The target, a bacterial protein annotated as a bacterio-opsin activator HTH domain-containing protein: MALELEEHVEALTLRVFLKSLELLGGTQKLVQTRATSWLSSLLLASYTVVLKEEYLKSEQEIAQRLRITPQTVKNILRSEPLVDNLEELFESEGKDLNIHTAGGIAKLAYRLVKDQKDHTGLCLEFSRRTAGALDIAWAKILLRRLEEKDFPVQSAQHLKEKLGKVWLSGRSVQEVLEELDYPIHTPIELIEKIKENLRMYGLE

The starting design, a 77-residue minibinder: SFSRYLQLIQILLQMLHRVARGDMDLDEVLRVIRPIRRPMRRSGGPGRYLQFLVHFLISLVLDIAEERERERRRRRR

Backbone model:
Amino acid sequence: MALELEEHVEALTLRVFLKSLELLGGTQKLVQTRATSWLSSLLLASYTVVLKEEYLKSEQEIAQRLRITPQTVKNILRSEPLVDNLEELFESEGKDLNIHTAGGIAKLAYRLVKDQKDHTGLCLEFSRRTAGALDIAWAKILLRRLEEKDFPVQSAQHLKEKLGKVWLSGRSVQEVLEELDYPIHTPIELIEKIKENLRMYGLE
Amino acid sequence: SFSRYLQLIQILLQMLHRVARGDMDLDEVLRVIRPIRRPMRRSGGPGRYLQFLVHFLISLVLDIAEERERERRRRRR
Repeated sequence: MALELEEHVEALTLRVFLKSLELLGGTQKLVQTRATSWLSSLLLASYTVVLKEEYLKSEQEIAQRLRITPQTVKNILRSEPLVDNLEELFESEGKDLNIHTAGGIAKLAYRLVKDQKDHTGLCLEFSRRTAGALDIAWAKILLRRLEEKDFPVQSAQHLKEKLGKVWLSGRSVQEVLEELDYPIHTPIELIEKIKENLRMYGLE
Repeated sequence: SFSRYLQLIQILLQMLHRVARGDMDLDEVLRVIRPIRRPMRRSGGPGRYLQFLVHFLISLVLDIAEERERERRRRRR
């Protein structure tokens, strides 16, 4: 129960965080700026928004969980969702992102994620780099064959045509895809659901 | 824990900036990254999505460090 809630919180928070980062300019922004706390601010804001809006946690529970003050939580949650001028907010190399502004970006990103508008090159790049780091041969193969437009995956049928004959540690991809729960929103979610399926058969 | 992953993210961002500026070479990057990657060899469990973020940042730092190393070789310094 508690472990499952943590995983769903983390997964949704990651989607919100990656969308927030994309709205700010993606990986090029990570390289260009000297400010180092803005990414943590964005992650904390993403977590805060998800815990409040999706899981209905109190401001005090959020503050305790993230080890931030209740006032910081209030500042995040009282921000207005930012819809314009996002690129102007983060113009200076040395300028850090205040938590109120991070809250506004995270709220916008959350709305876009709920509308399933987070199918971006950053999400695929993130997933490919993660598969490489985990050193999962079948995951690297699958992610080379997939594109942004393949997500969200609504059923097994679309992917079966695209992925063809791939072996996933002793099961065919065809068999595994029939047993997954859809929709699958991101490439990393797909990799994780396949791992769960293989684990059920003692193969992972 | 969550706070441990935030610390790692801060460290990796600092490394990213140093590598991008040419203040940190590939050998230094590898020395710092090795102890970070070793405990995270296992996948799954609590915090795995934060682990994915850490791996993403490591991959980005390494790519830039390798690109900078190749540029230095081309210039024949």

The site is mostly helical. On the target, L14, F17, L39, L43 and L44 offer hydrophobic surface, as do F126, L134 and I188. Around these lie T27, V31, T36, S40 and Y47, the acidic E7, E10 and E192, and the basic R34 and R129. The binder meets the site mainly with its first and third helices. All structures and changes in binding described here are predictions, not measurements.

## Mutant 1: L13->F + R48->P + L60->F

Binder L13, in the first helix, rests on target T36 and L39. In the third helix, R48 forms salt bridges with target E7, E192 and E196, and L60 lies against target T27 and R129.

The mutant outperforms the starting design in silico and becomes the best design so far, with all three substitutions carried forward. The binder shifts its pose. F13 reaches target F17, L39, S40 and L43, and F60 adds target V31 to the leucine's contacts. P48 gives up the salt bridges but sits against target E7 and E192. Fuller hydrophobic packing may outweigh the lost charge pairs, though no single substitution can be credited.

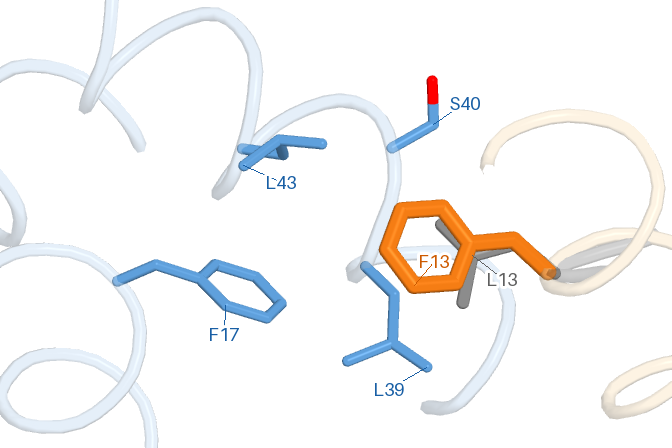
L13->F near target F17, L39, S40 and L43, with the old binder overlaid on the new pose, the old side chain gray, the new one orange and target residues blue. Dashes in these pictures mark polar contacts in a single prediction; the text counts only contacts that most of the models share.

## Mutant 2: F2->M + L6->F + L53->A

Binder F2, in the N-terminal loop, touches target E6, Y47, R65 and L66. L6 contacts target L43, and L53 contacts target L14 and L43.

Together the substitutions are predicted to be strongly deleterious, and they are dropped. The mutant cannot be placed reliably on the target, so its contacts are unknown. Adding bulk on one side of target L43 while removing it on another could spoil the fit.

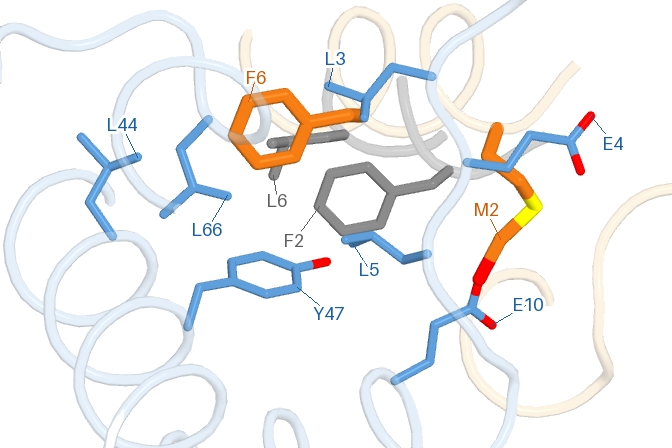
F2->M and L6->F with target L3, E10, L44, Y47 and L66.

## Mutant 3: F2->Y + I9->L + F52->M

Binder F2 lies on the patch around target Y47, and I9 only grazes target L43. F52, in the third helix, sits among target F126, T130, L134, I188 and E192.

Predicted binding weakens greatly, and none of the three is kept. Y2 retains target Y47 and R65, L9 remains marginal, and M52 loses target I188 and E192. A flexible methionine may fill this pocket less well than a broad ring, although the other substitutions could contribute.

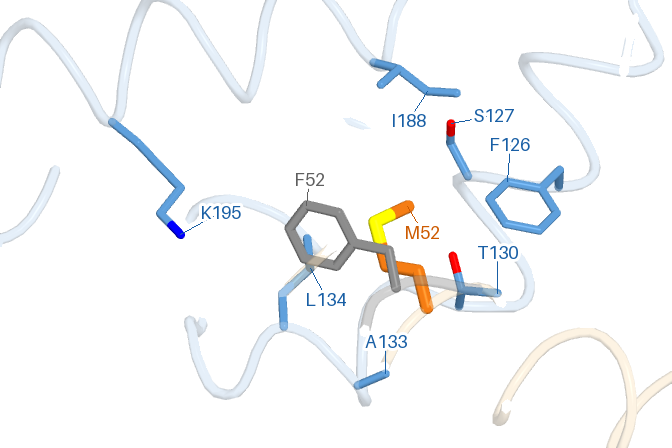
F52->M among target F126, T130, L134 and I188.

## Mutant 4: L6->V + Q10->W + F13->Y

All three positions are in the binder's first helix. L6 touches target L43, Q10 hydrogen-bonds to target S40, and F13 nestles against target F17, L39, S40 and L43.

This mutant underperforms badly in silico and is set aside. No dependable binding arrangement emerges, leaving no contacts to explain the loss. Burying a tyrosine hydroxyl among hydrophobic residues or crowding in a tryptophan are both possible costs.

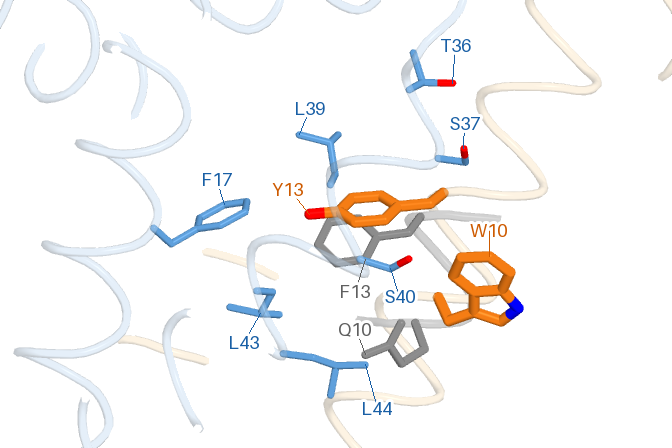
F13->Y and Q10->W with target F17, T36, L39, S40 and L43.

## Mutant 5: F60->K

The ring of binder F60 spans target T27, V31 and R129.

Lysine is predicted to weaken binding sharply, so F60 stays. K60 gains a salt bridge with target E125, but loses V31 and brings a positive charge close to R129. The new ion pair apparently cannot repay the repulsion and the lost hydrophobic contact.

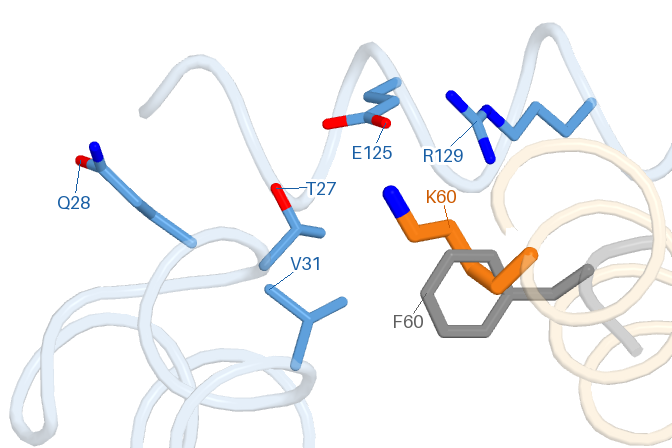
F60->K beside target T27, V31, E125 and R129.

## Mutant 6: L53->V

Binder L53, in the third helix, contacts target L14 and L43.

The substitution is predicted to be neutral and is not adopted. The pose shifts, V53 meets target F17 and F126 instead, and binder L6 picks up target S40 and L44. This hydrophobic surface seems broad enough to offer a smaller side chain other partners.

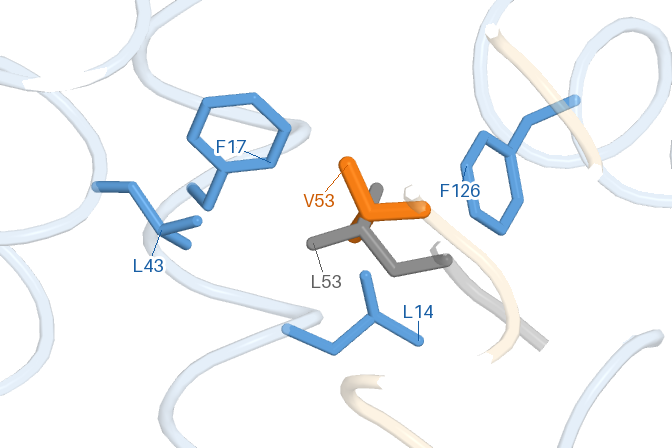
L53->V among target L14, F17, L43 and F126.

## Mutant 7: R41->S

Binder R41 sits in the second helix and has no lasting contact with the target.

Predicted binding is essentially unchanged, and R41 is retained. Serine makes no lasting contact either, consistent with a position outside the interface.

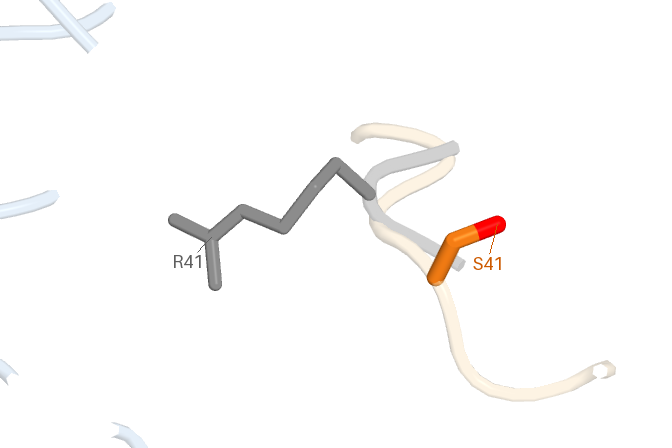
R41->S, with the old binder overlaid on the new pose and no target residue near enough to draw.

## Mutant 8: F60->H

Binder F60 again starts out against target T27, V31 and R129.

The histidine mutant underperforms in silico, and phenylalanine remains. H60 keeps target T27 and R129, even hydrogen-bonding to the arginine, but loses V31. As with lysine, a polar interaction seems a poor exchange for hydrophobic coverage.

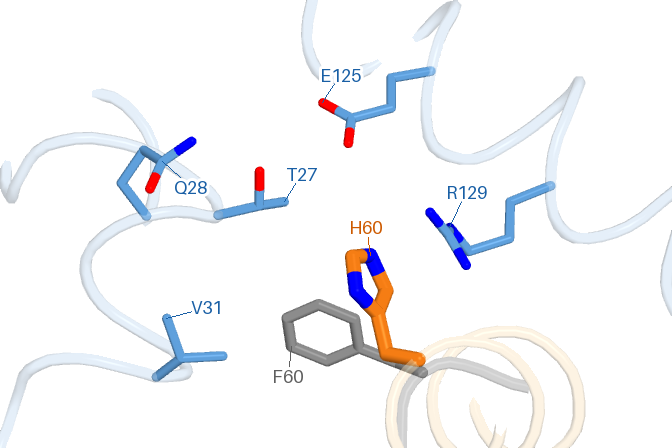
F60->H beside target T27, V31 and R129.

## Mutant 9: F2->L + R41->E + D63->A

Binder F2 touches target E6, Y47, R65 and L66, while R41 has no regular partner. D63, in the third helix, forms a salt bridge with target R129.

A large loss of binding is predicted, and the combination is discarded. L2 only brushes target E6 and Y47, and neither E41 nor A63 holds a contact. Removing the salt bridge is a plausible cause, but its effect cannot be separated from the reduced packing at position 2 or the charge reversal at 41.

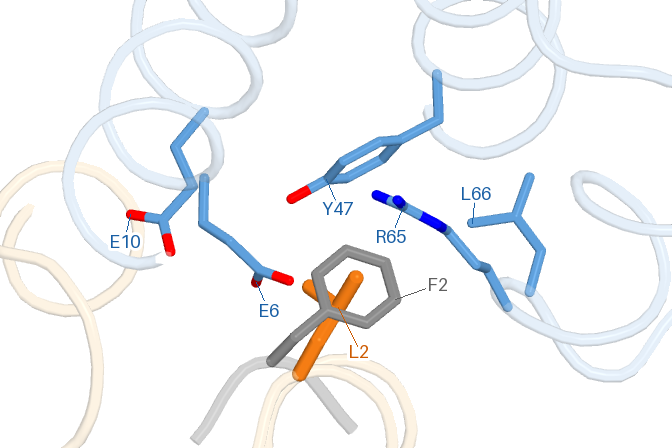
F2->L near target E6, Y47, R65 and L66.

## Mutant 10: P46->N

Binder P46, in the loop before the third helix, makes only glancing contact with target E6.

The mutant performs about as well in silico as the best design so far, which keeps its proline. N46 lies against target E192 and K195, while binder S3 loses a hydrogen bond to target R67. These peripheral changes may be minor or may cancel.

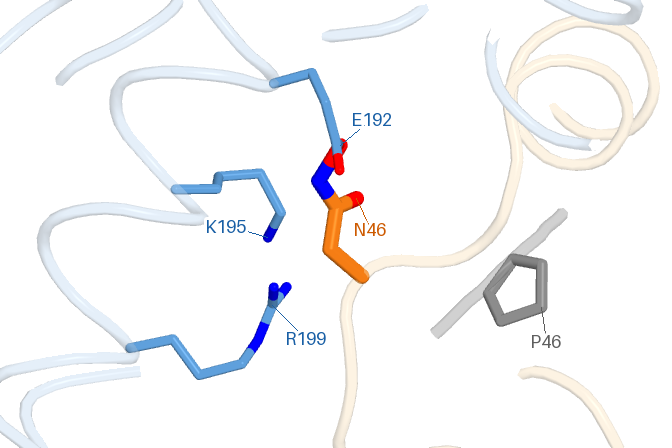
P46->N near target E192, K195 and R199, with the old binder overlaid on the new pose.

## Mutant 11: R41->Q + F60->A + R68->K

Binder R41 and R68 have no persistent target contacts, whereas F60 covers target T27, V31 and R129.

The set is predicted to be highly deleterious and is not carried forward. Q41 and K68 stay clear of the target, A60 scarcely reaches target R129, and binder I64 loses target V31. Removal of the ring is the likeliest cause, given the other results at position 60, though alanine is not tested alone.

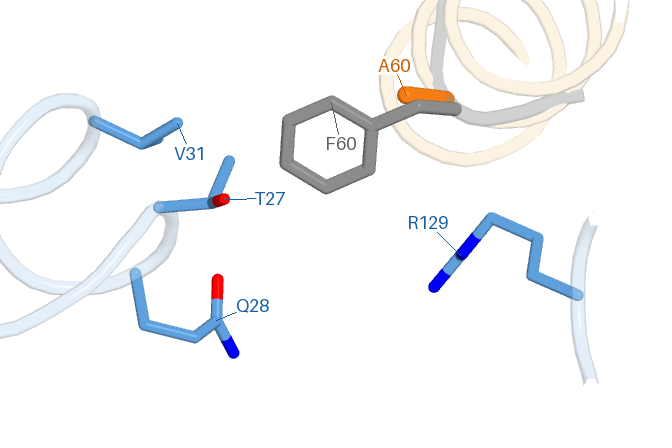
F60->A facing target T27, V31 and R129.

## Mutant 12: Q10->L

Binder Q10 makes a hydrogen bond from the first helix to target S40.

Leucine is predicted to be neutral, so Q10 stays. L10 still rests against target S40, which suggests that simple packing can stand in for this hydrogen bond.

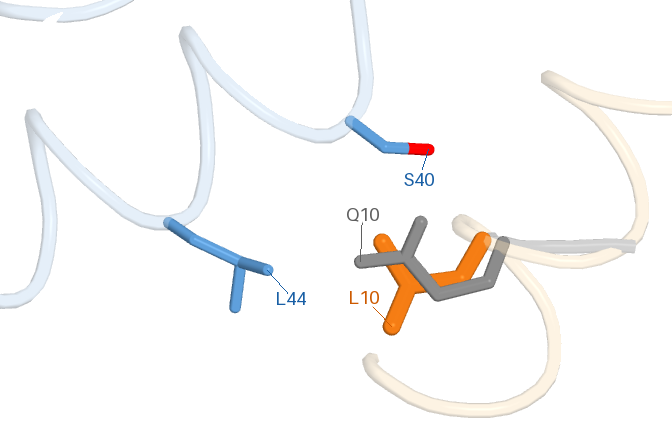
Q10->L beside target S40 and L44.

## Mutant 13: P46->R

Binder P46 lies at the rim of the site, just within reach of target E6.

Arginine is predicted to weaken binding and is rejected. R46 comes up against target R199, and binder P48 loses target E7. Since uncharged asparagine is tolerated here, repulsion between the two arginines is a reasonable explanation.

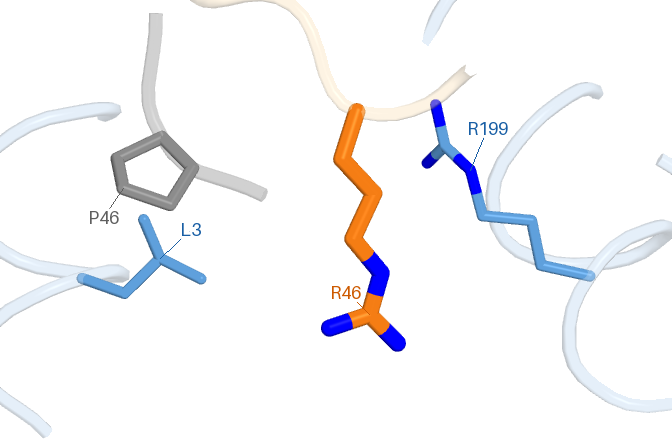
P46->R with target L3 and R199.

## Mutant 14: F2->Y

Binder F2, which contacts target E6, Y47, R65 and L66, is now changed on its own.

Predicted binding hardly moves, and F2 is kept. Y2 holds target Y47, R65 and L66, so there appears to be room for the hydroxyl. The loss in mutant 3 therefore more likely involves F52->M, I9->L or the combination.

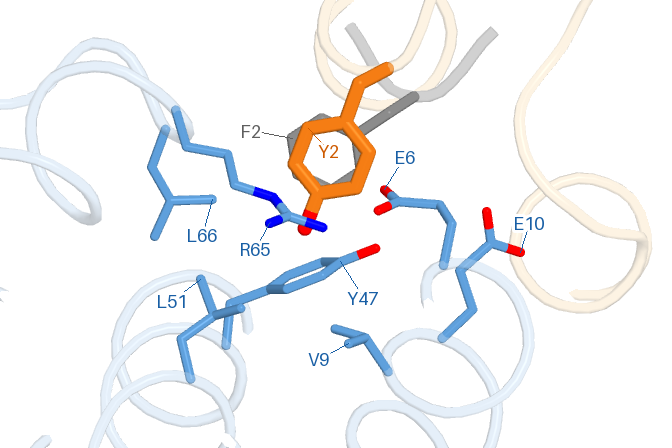
F2->Y near target E6, Y47, R65 and L66.

## Mutant 15: F2->V + H17->S + F60->Y

Binder F2 sits by target Y47, and F60 spans target T27, V31 and R129. H17, in the first helix, lies against target T36 and S37, hydrogen-bonding to T36 and to the backbone of S37.

The combination is neutral in silico, and the best design so far stands. V2 keeps only target Y47, and S17 barely reaches target T36. Y60 preserves all three contacts of the phenylalanine, including the one with V31 that lysine and histidine lose. The contacts given up at positions 2 and 17 may be dispensable, although gains and losses could be offsetting each other.

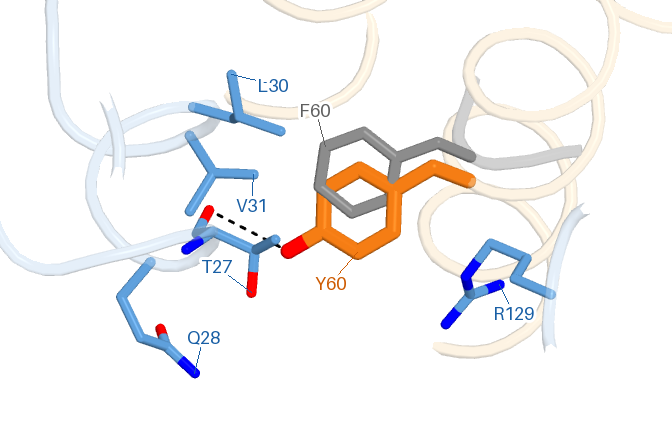
F60->Y beside target T27, L30, V31 and R129.

## Mutant 16: A20->V

Binder A20, in the first helix, makes only slight contact with target R34 and T36.

Valine is predicted to strengthen binding, and this mutant becomes the best design so far. V20 packs against target V31 and R34. Its two extra methyl groups probably fill space that alanine leaves open, adding cover to the same target valine that binder F60 touches.

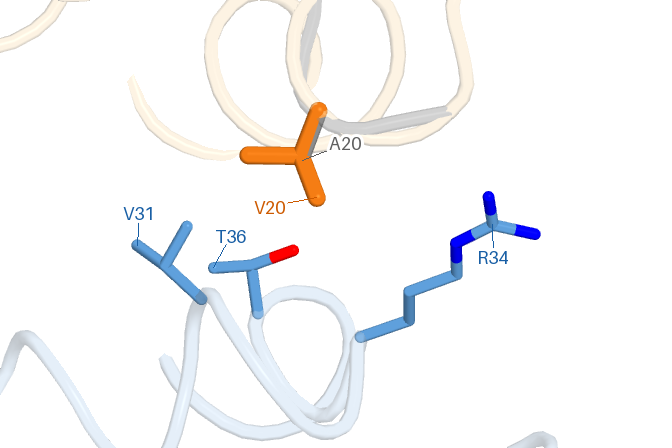
A20->V with target V31, R34 and T36.

## Mutant 17: F56->N

Binder F56, in the third helix, lies against target F126 and R129.

The substitution is predicted to be deleterious, so F56 remains. N56 still touches both residues and adds hydrogen bonds to target T130 and the backbone of F126. These probably fail to replace the ring's nonpolar surface, especially as an amide must shed water to form them.

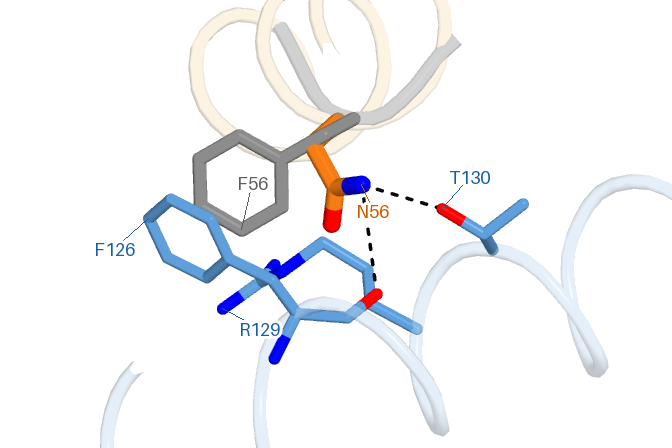
F56->N beside target F126, R129 and T130.

## Mutant 18: I64->V

Binder I64, farther along the third helix, contacts target V31.

No appreciable change in binding is predicted, and I64 is retained. The shorter V64 only skims target V31. The contact may matter little with binder V20 and F60 already covering that residue.

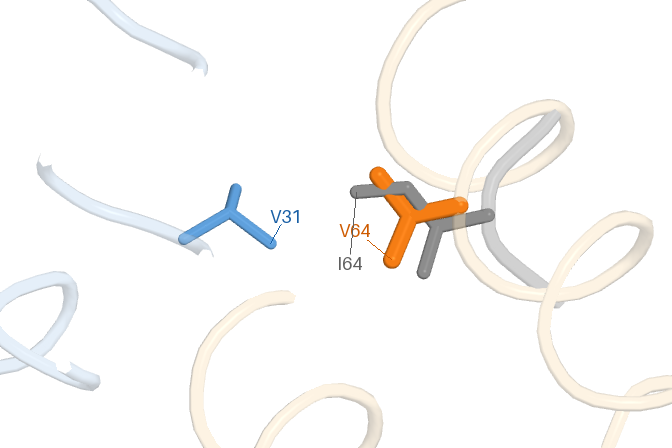
I64->V next to target V31.

## The final design

The best design overall is mutant 16: SFSRYLQLIQILFQMLHRVVRGDMDLDEVLRVIRPIRRPMRRSGGPGPYLQFLVHFLISFVLDIAEERERERRRRRR

It carries L13->F + A20->V + R48->P + L60->F. It far outperforms the starting design in silico, and its interface is modelled with confidence.

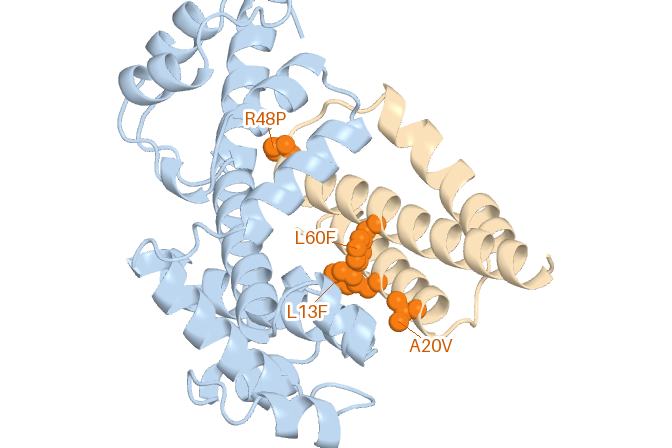
The whole final complex, with the target pale blue, the binder pale orange and the side chains that differ from the start as orange spheres.

## What this target wants

The predictions favor hydrophobic packing from both binder helices that face the site. The clearest preferences are a large aromatic ring at binder position 60, spanning target T27, V31 and R129, phenylalanine at 56 against target F126, and valine rather than alanine at 20, beside target V31 and R34. At 60, tyrosine also appears acceptable.

Other features rest on combined substitutions and are less certain. These are binder F13 against target F17, L39 and L43, F52 between target F126, L134 and I188, P48 at the acidic edge, and the salt bridge from D63 to target R129. Binder Y49 also makes broad contact around target L14 and I188, but is never varied.

There is predicted latitude at binder positions 2, 10, 41, 53 and 64, each of which accepts a single substitution without appreciable cost. The predictions argue against positive charge at binder position 60 or 46, near target R129 and R199 respectively. They also disfavor trading the rings at 56 and 60 for small or polar side chains, even ones that gain a hydrogen bond or salt bridge.